# Tuning a nanobody against the iron donor protein CyaY

The target, CyaY from Pseudomonadota: MIESDFLQLTEKTFEEAEAFADANYPNSDSYREGNVLTIELEDGPSVVINRQEAMQEMWLAAPSGGFHFKHDADGSLRCTRDGVLFETYLQRALEGR

The starting nanobody: QVQLQESGGGLVQPGGSLRLSCTASESNVLFLTMGWYRQISGKERELVARIRVPRGRLDYSDSVKGRFTITRDNTKNTVYLQMNSLKRGDTAVYYCNAAVVDSSIYRDIWGQGTQVTVSS

Structure prediction before any mutation:
Amino acid sequence: MIESDFLQLTEKTFEEAEAFADANYPNSDSYREGNVLTIELEDGPSVVINRQEAMQEMWLAAPSGGFHFKHDADGSLRCTRDGVLFETYLQRALEGR
Amino acid sequence: QVQLQESGGGLVQPGGSLRLSCTASESNVLFLTMGWYRQISGKERELVARIRVPRGRLDYSDSVKGRFTITRDNTKNTVYLQMNSLKRGDTAVYYCNAAVVDSSIYRDIWGQGTQVTVSS
């Protein structure tokens, strides 16, 4: 993937993750610094989304585990181990799953 | 390899004060929280006070609100717990805790614990 396309797609992913947290967890606090987005839940653990530019991956860290994501041919961001969408893993992490 | 170094426990009379400190070793990890848990004999470990490091939100258990104050010195990776108006029910082993992310790995790091005993 061209680097500029990766950065553009992942910037949208950051924005969508923030919007999802704001809409569904209104008492959460999201904090973006460079390649790192931290979502702090009011009554739960933080979830961290980390953009790895050199590897062209998005990483998600939660108490349940660490997960790595790459874009497929259609531009969907999928887990490198099981092919599940990033959005599904984000929802699970925020639910404490 | 983050390590936590605790100090400040001891024996104190009811109504007295103690100040705990905990210093995290140098590391390239992202700190999410730093704080204190305690284990009262015969009970499960419970949250006492915590700082959510990115924005500085504070969490206190109801049992210590108004009596305990947690602060952080960002320049030294150190958190302090000022414990005032101590009661016999505050007797416990106090553990420093940090929740961190190292790459994509979420880790809970624990200190060895320090005994606080409130007795006349």

The site lay mostly on CyaY's β-strands. The nanobody's CDR1 loop rested on target Ser46 and Val48, while CDR2 faced Tyr31 and the acidic Asp29, Glu40 and Glu42. CDR3 covered target Val48, Trp59, Ala61 through Pro63, and His68. Numbering is sequential along each chain and follows no antibody scheme.

All structures and outcomes here came from computational prediction, not laboratory measurement. Each variant was made from, and compared with, the best design so far, called the template.

## 1. Arg52→Tyr

Arg52→Tyr in CDR2 ranked about level with the template, so arginine stayed. Tyrosine still touched target Glu40 but gave up the hydrogen bonds to the backbone of Leu41 and Glu42. Binder Arg55 also lost its packing against target Asp29, while binder Arg57 gained a salt bridge to Glu40, which may have compensated.

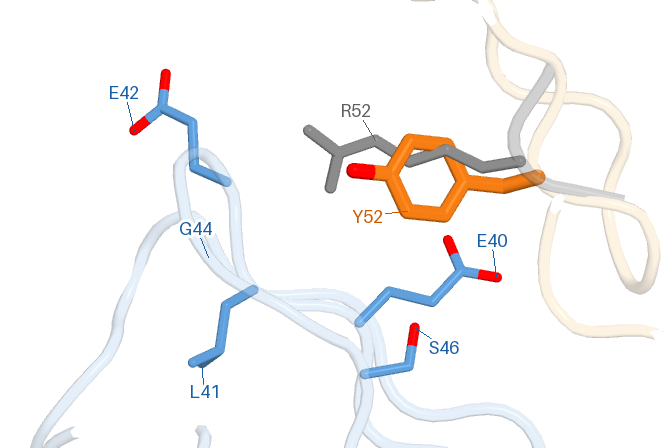
Arg52→Tyr, with the old side chain in gray, the new one in orange, and target residues including Glu40, Leu41 and Glu42 in blue. These views use one predicted model apiece and draw its polar contacts as dashes; a bond that most other predictions lack is treated as absent in the text.

## 2. Ser104→Ile

Ser104→Ile in CDR3 was predicted to bind better and became the template. Serine had touched target Trp59 and hydrogen-bonded to His68. Isoleucine lost that bond but lay against Trp59, Gly66, Phe67 and His68. Covering this largely aromatic patch with a nonpolar side chain probably outweighed both the bond and some packing lost by binder Arg55 and Ser103.

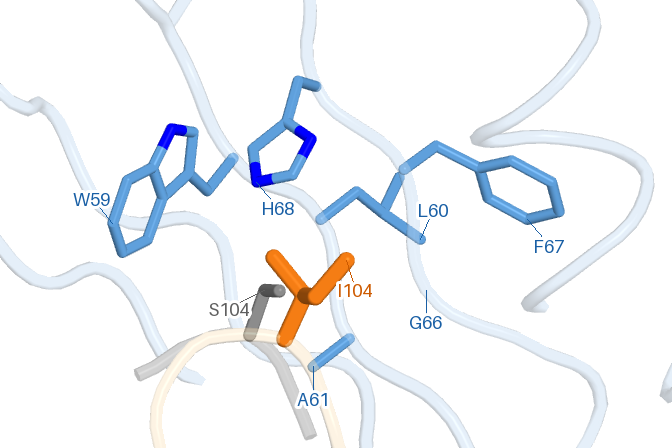
Ser104→Ile beside target Trp59, Gly66, Phe67 and His68.

## 3. Tyr106→Val

Tyr106→Val ranked far lower. This CDR3 tyrosine had leaned on target Ala62 and Pro63, and with valine the nanobody could not be placed reliably. A short side chain may be unable to reach the surface that the ring covered.

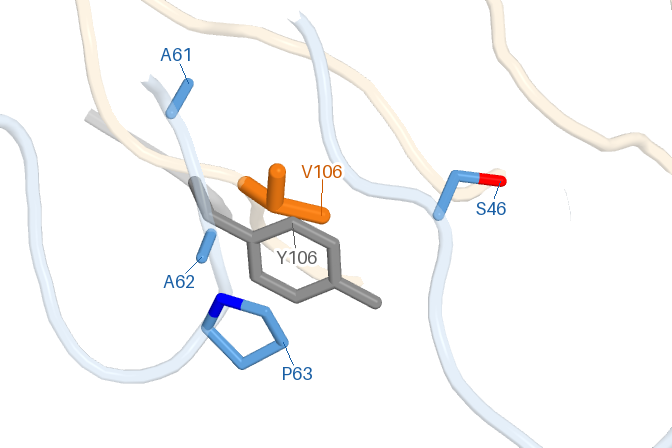
Tyr106→Val near target Ala62 and Pro63.

## 4. Ile104→Phe

Predicted affinity was much lower with Ile104→Phe. Isoleucine had fitted the target patch around Trp59 and Gly66, whereas phenylalanine yielded no trustworthy model of the complex. Its rigid ring may be too bulky for the space.

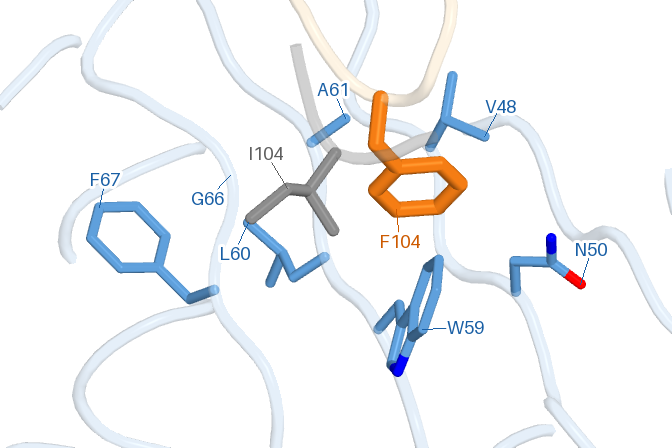
Ile104→Phe with target Trp59, Ala61, Gly66 and Phe67.

## 5. Ile104→Val

Ile104→Val was expected to reduce affinity. One carbon smaller, valine still met target Trp59 and Gly66 but no longer reached Phe67 or His68. Binder Leu32 gained a contact with target Ser46, apparently too little to make up for the uncovered surface.

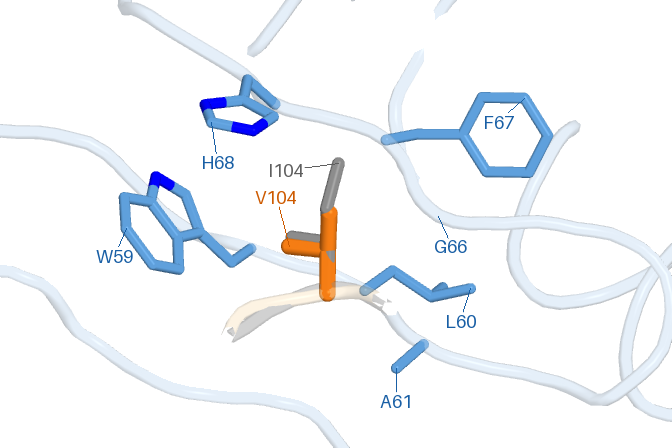
Ile104→Val alongside target Trp59, Gly66, Phe67 and His68.

## 6. Ile104→Gln

Ile104→Gln was predicted to be very harmful. Glutamine touched target Trp59 and His68 and restored a hydrogen bond to the latter, and binder Leu32 again met target Ser46. However, the contacts with target Gly66 and Phe67 disappeared. As with serine, a hydrogen bond seemed a poor replacement for nonpolar packing.

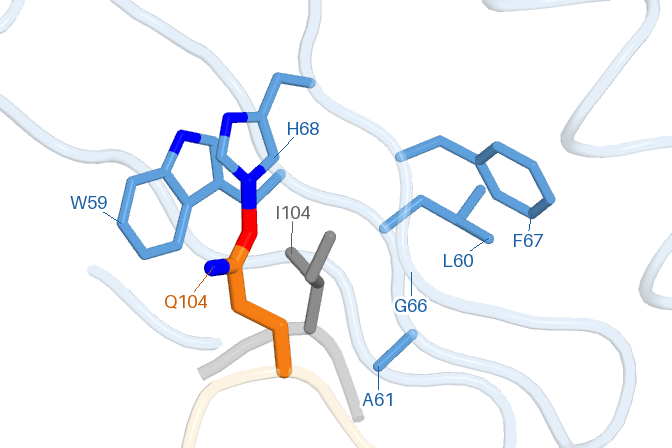
Ile104→Gln and target Trp59, Gly66, Phe67 and His68.

## 7. Val101→Leu

With Val101→Leu in CDR3, the design ranked much lower. Both side chains contacted target Val48 and Ala61, but binder Leu30 now lost touch with Val48, and binder Ile104 with target Phe67. The longer leucine may have pushed neighboring parts of the interface apart.

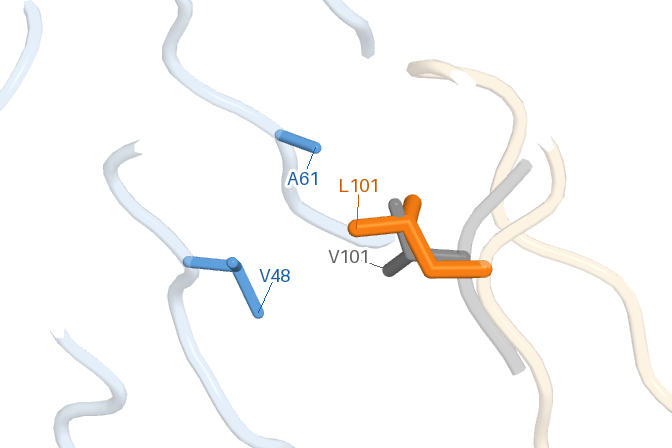
Val101→Leu beside target Val48 and Ala61.

## 8. Val101→Thr

The Val101→Thr variant was predicted to bind far worse, and its position on the target was uncertain. Threonine has nearly valine's shape, with a hydroxyl replacing a methyl. Burying that polar group against the nonpolar target residues Val48 and Ala61 would plausibly be costly.

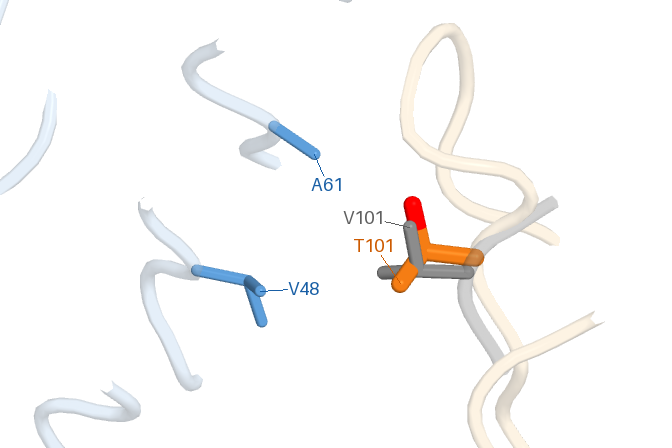
Val101→Thr near target Val48 and Ala61.

## 9. Tyr106→Phe

Tyr106→Phe lowered predicted affinity. Phenylalanine rested on target Ala62 and Pro63 just as tyrosine had, so the contacts did not explain why the hydroxyl mattered. The loss was smaller than with valine, suggesting that the ring supplied part of tyrosine's value.

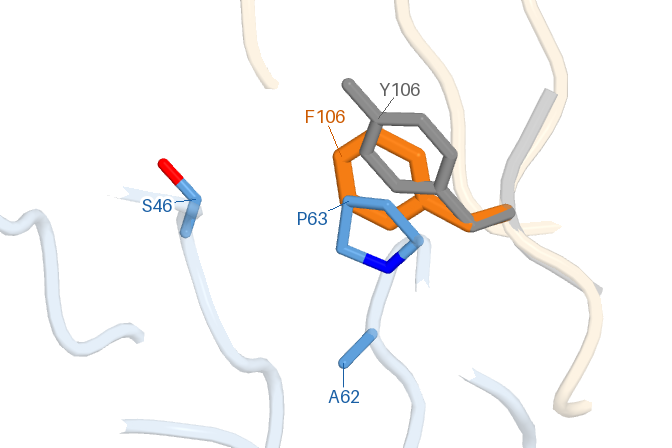
Tyr106→Phe with target Ser46, Ala62 and Pro63.

## 10. Ser103→Val

Ser103→Val in CDR3 ranked lower. Serine had only grazed target Trp59 and Ala61, whereas valine settled against Trp59, and binder Leu32 picked up target Ser46. These added contacts left the decline unexplained, a reminder that more contact need not mean a better design.

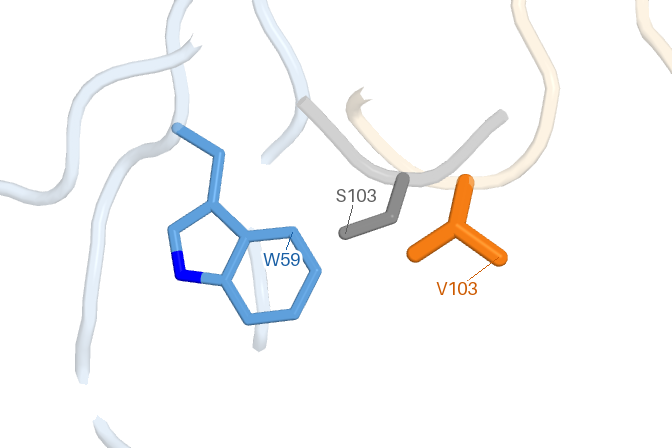
Ser103→Val next to target Trp59.

## 11. Leu30→Tyr

Leu30→Tyr in CDR1 was expected to enhance affinity, and it joined Ile104 in the template. Leucine had rested only on target Val48. Tyrosine kept that contact, extended over Val36 and Thr38, and hydrogen-bonded to Thr38. A ring with a polar tip seemed well suited to this mixed surface. Binder Leu32 and Ser103 also gained packing against target Ser46 and Trp59, respectively.

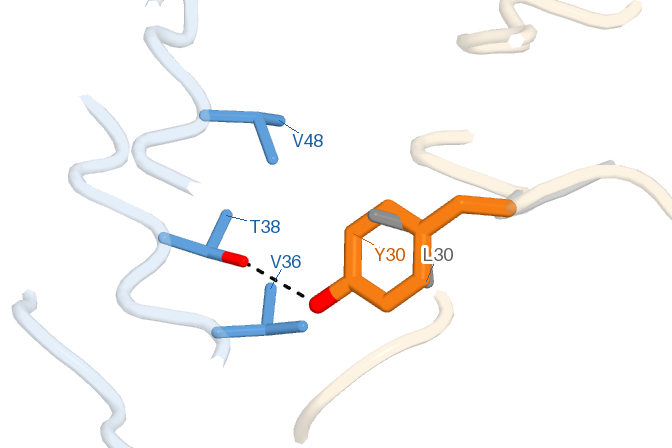
Leu30→Tyr beside target Val36, Thr38 and Val48.

## 12. Tyr30→His

Tyr30→His was predicted to bind worse. Histidine retained the contacts with target Val36 and Val48 and the hydrogen bond to Thr38, but lost the packing against Thr38. The smaller ring probably covered the patch less well, and a new hydrogen bond from binder Arg55 to the backbone of target Ser30 did not rescue the variant.

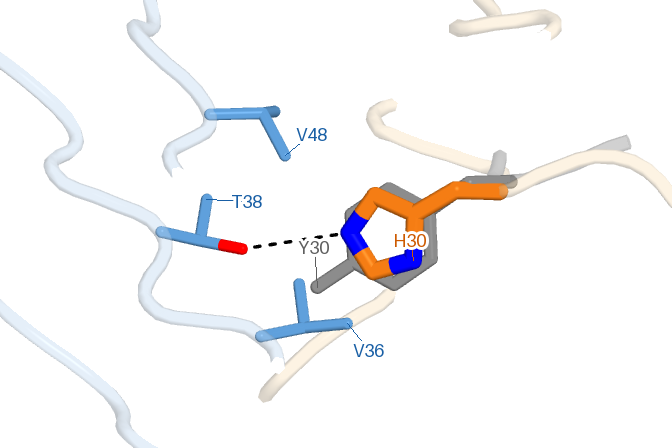
Tyr30→His with target Val36, Thr38 and Val48.

## 13. Ile104→Leu

The substitution Ile104→Leu was predicted to be harmful. Like isoleucine, leucine touched target Trp59, Gly66, Phe67 and His68. Elsewhere, binder Ser103 lost its packing against Trp59, and the template's salt bridge between binder Arg57 and target Asp29 disappeared. Because the two side chains are isomers, the position of the branch appeared to matter as well as size.

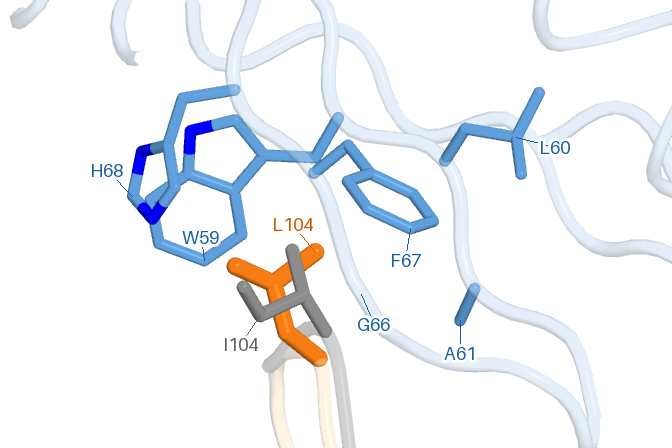
Ile104→Leu near target Trp59, Gly66, Phe67 and His68.

## 14. Arg55→Phe

Predicted affinity fell sharply with Arg55→Phe in CDR2. Arginine had formed a salt bridge with target Asp29 and lain against Tyr31. Phenylalanine spread across target Asp29, Ser30, Tyr31 and Glu40, while binder Pro54 and Ser103 lost their packing. Setting a nonpolar ring among acidic groups, with no charge to pair with them, was a likely cause.

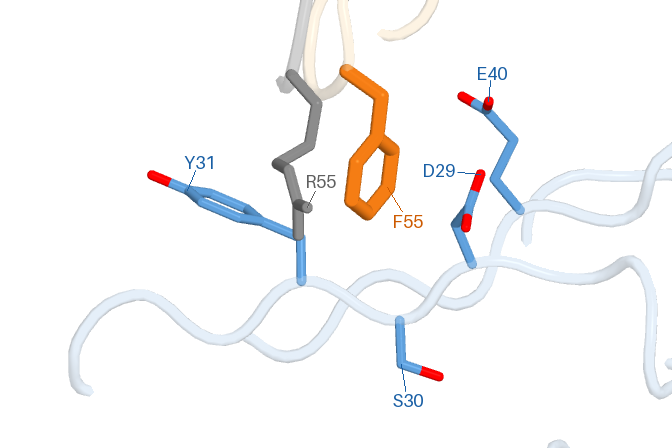
Arg55→Phe among target Asp29, Ser30, Tyr31 and Glu40.

## 15. Pro54→Ile

Pro54→Ile, also in CDR2, ranked lower. Isoleucine preserved proline's contact with target Tyr31 but found no new partner, and binder Ser103 lost its packing against target Trp59. Extra nonpolar bulk seemed to offer nothing here.

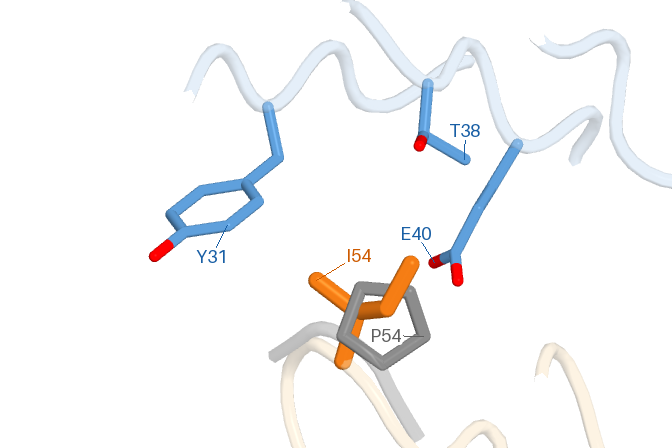
Pro54→Ile alongside target Tyr31, Thr38 and Glu40.

## 16. Pro54→Lys

Pro54→Lys ranked higher and was carried into the template. Lysine kept the contact with target Tyr31 and reached Glu33, forming a salt bridge. Since isoleucine had not helped, the likely benefit was lysine's charge and reach rather than the removal of proline.

Nearby, binder Tyr30 gained a hydrogen bond to target Glu33, and binder Arg55 packed against target Asp29. Binder Arg57 switched its salt bridge from target Asp29 to Glu42.

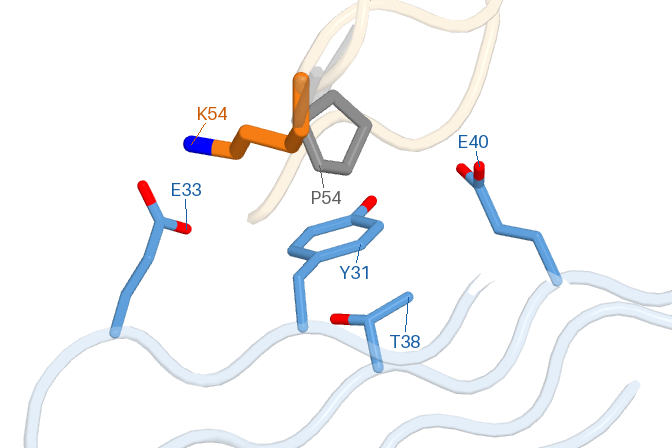
Pro54→Lys with target Tyr31, Glu33, Thr38 and Glu40.

## 17. Tyr30→Asn

Tyr30→Asn was expected to reduce affinity greatly. Tyrosine had hydrogen-bonded to target Glu33 and Thr38 while covering Val36, Thr38 and Val48, but asparagine merely brushed Val48. Binder Leu32 and Ser103 also lost packing against target Ser46 and Trp59. Asparagine can form hydrogen bonds, but it was probably too short to reach these partners.

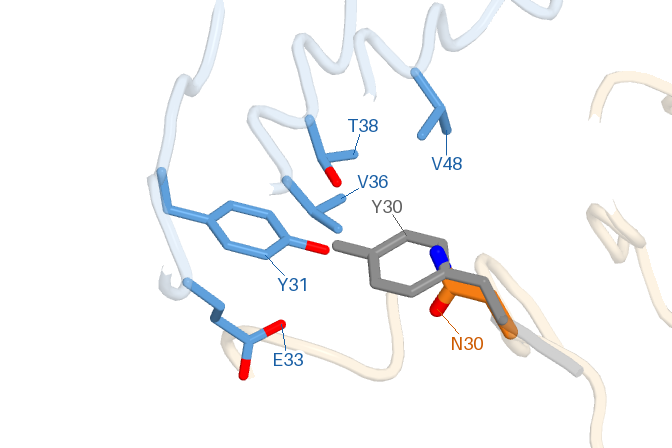
Tyr30→Asn near target Glu33, Val36, Thr38 and Val48.

## The best design and what CyaY favors

The best design combined Leu30→Tyr + Pro54→Lys + Ser104→Ile. It ranked far higher than the starting nanobody, and its interface was predicted with confidence.

Its sequence: QVQLQESGGGLVQPGGSLRLSCTASESNVYFLTMGWYRQISGKERELVARIRVKRGRLDYSDSVKGRFTITRDNTKNTVYLQMNSLKRGDTAVYYCNAAVVDSIIYRDIWGQGTQVTVSS

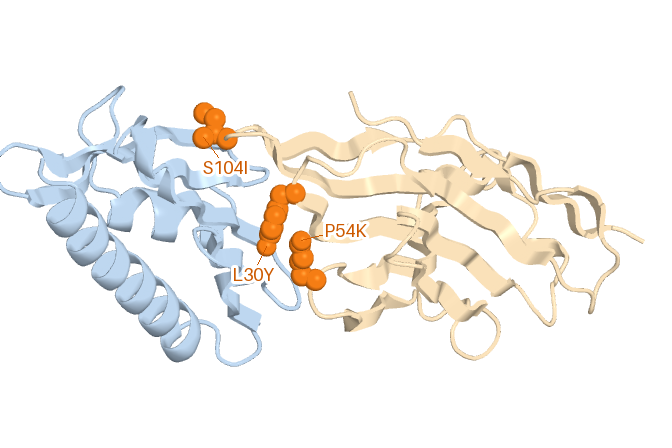
The whole final complex, with CyaY in pale blue, the nanobody in pale orange, and binder Tyr30, Lys54 and Ile104 as orange spheres.

In CDR3, the predictions favored closely fitted nonpolar side chains: Val101 against target Val48 and Ala61, and Ile104 against target Trp59 and Gly66 through His68. They also preferred a small serine at binder position 103, and tyrosine at 106 over target Ala62 and Pro63.

In CDR1, they favored a large ring with a polar tip at position 30, able to cover target Val36 and Val48 while hydrogen-bonding to Glu33 and Thr38. In CDR2, they favored positive charges facing the target's acids, with Lys54 meeting Glu33 and Arg55 meeting Asp29. Binder position 52 was more forgiving and tolerated tyrosine.

The changes to avoid, according to the predictions, were enlarging Val101 or making it polar, altering the size, branching or polarity of Ile104, trimming Tyr30 or Tyr106, and putting bulky nonpolar side chains at binder positions 54 and 55.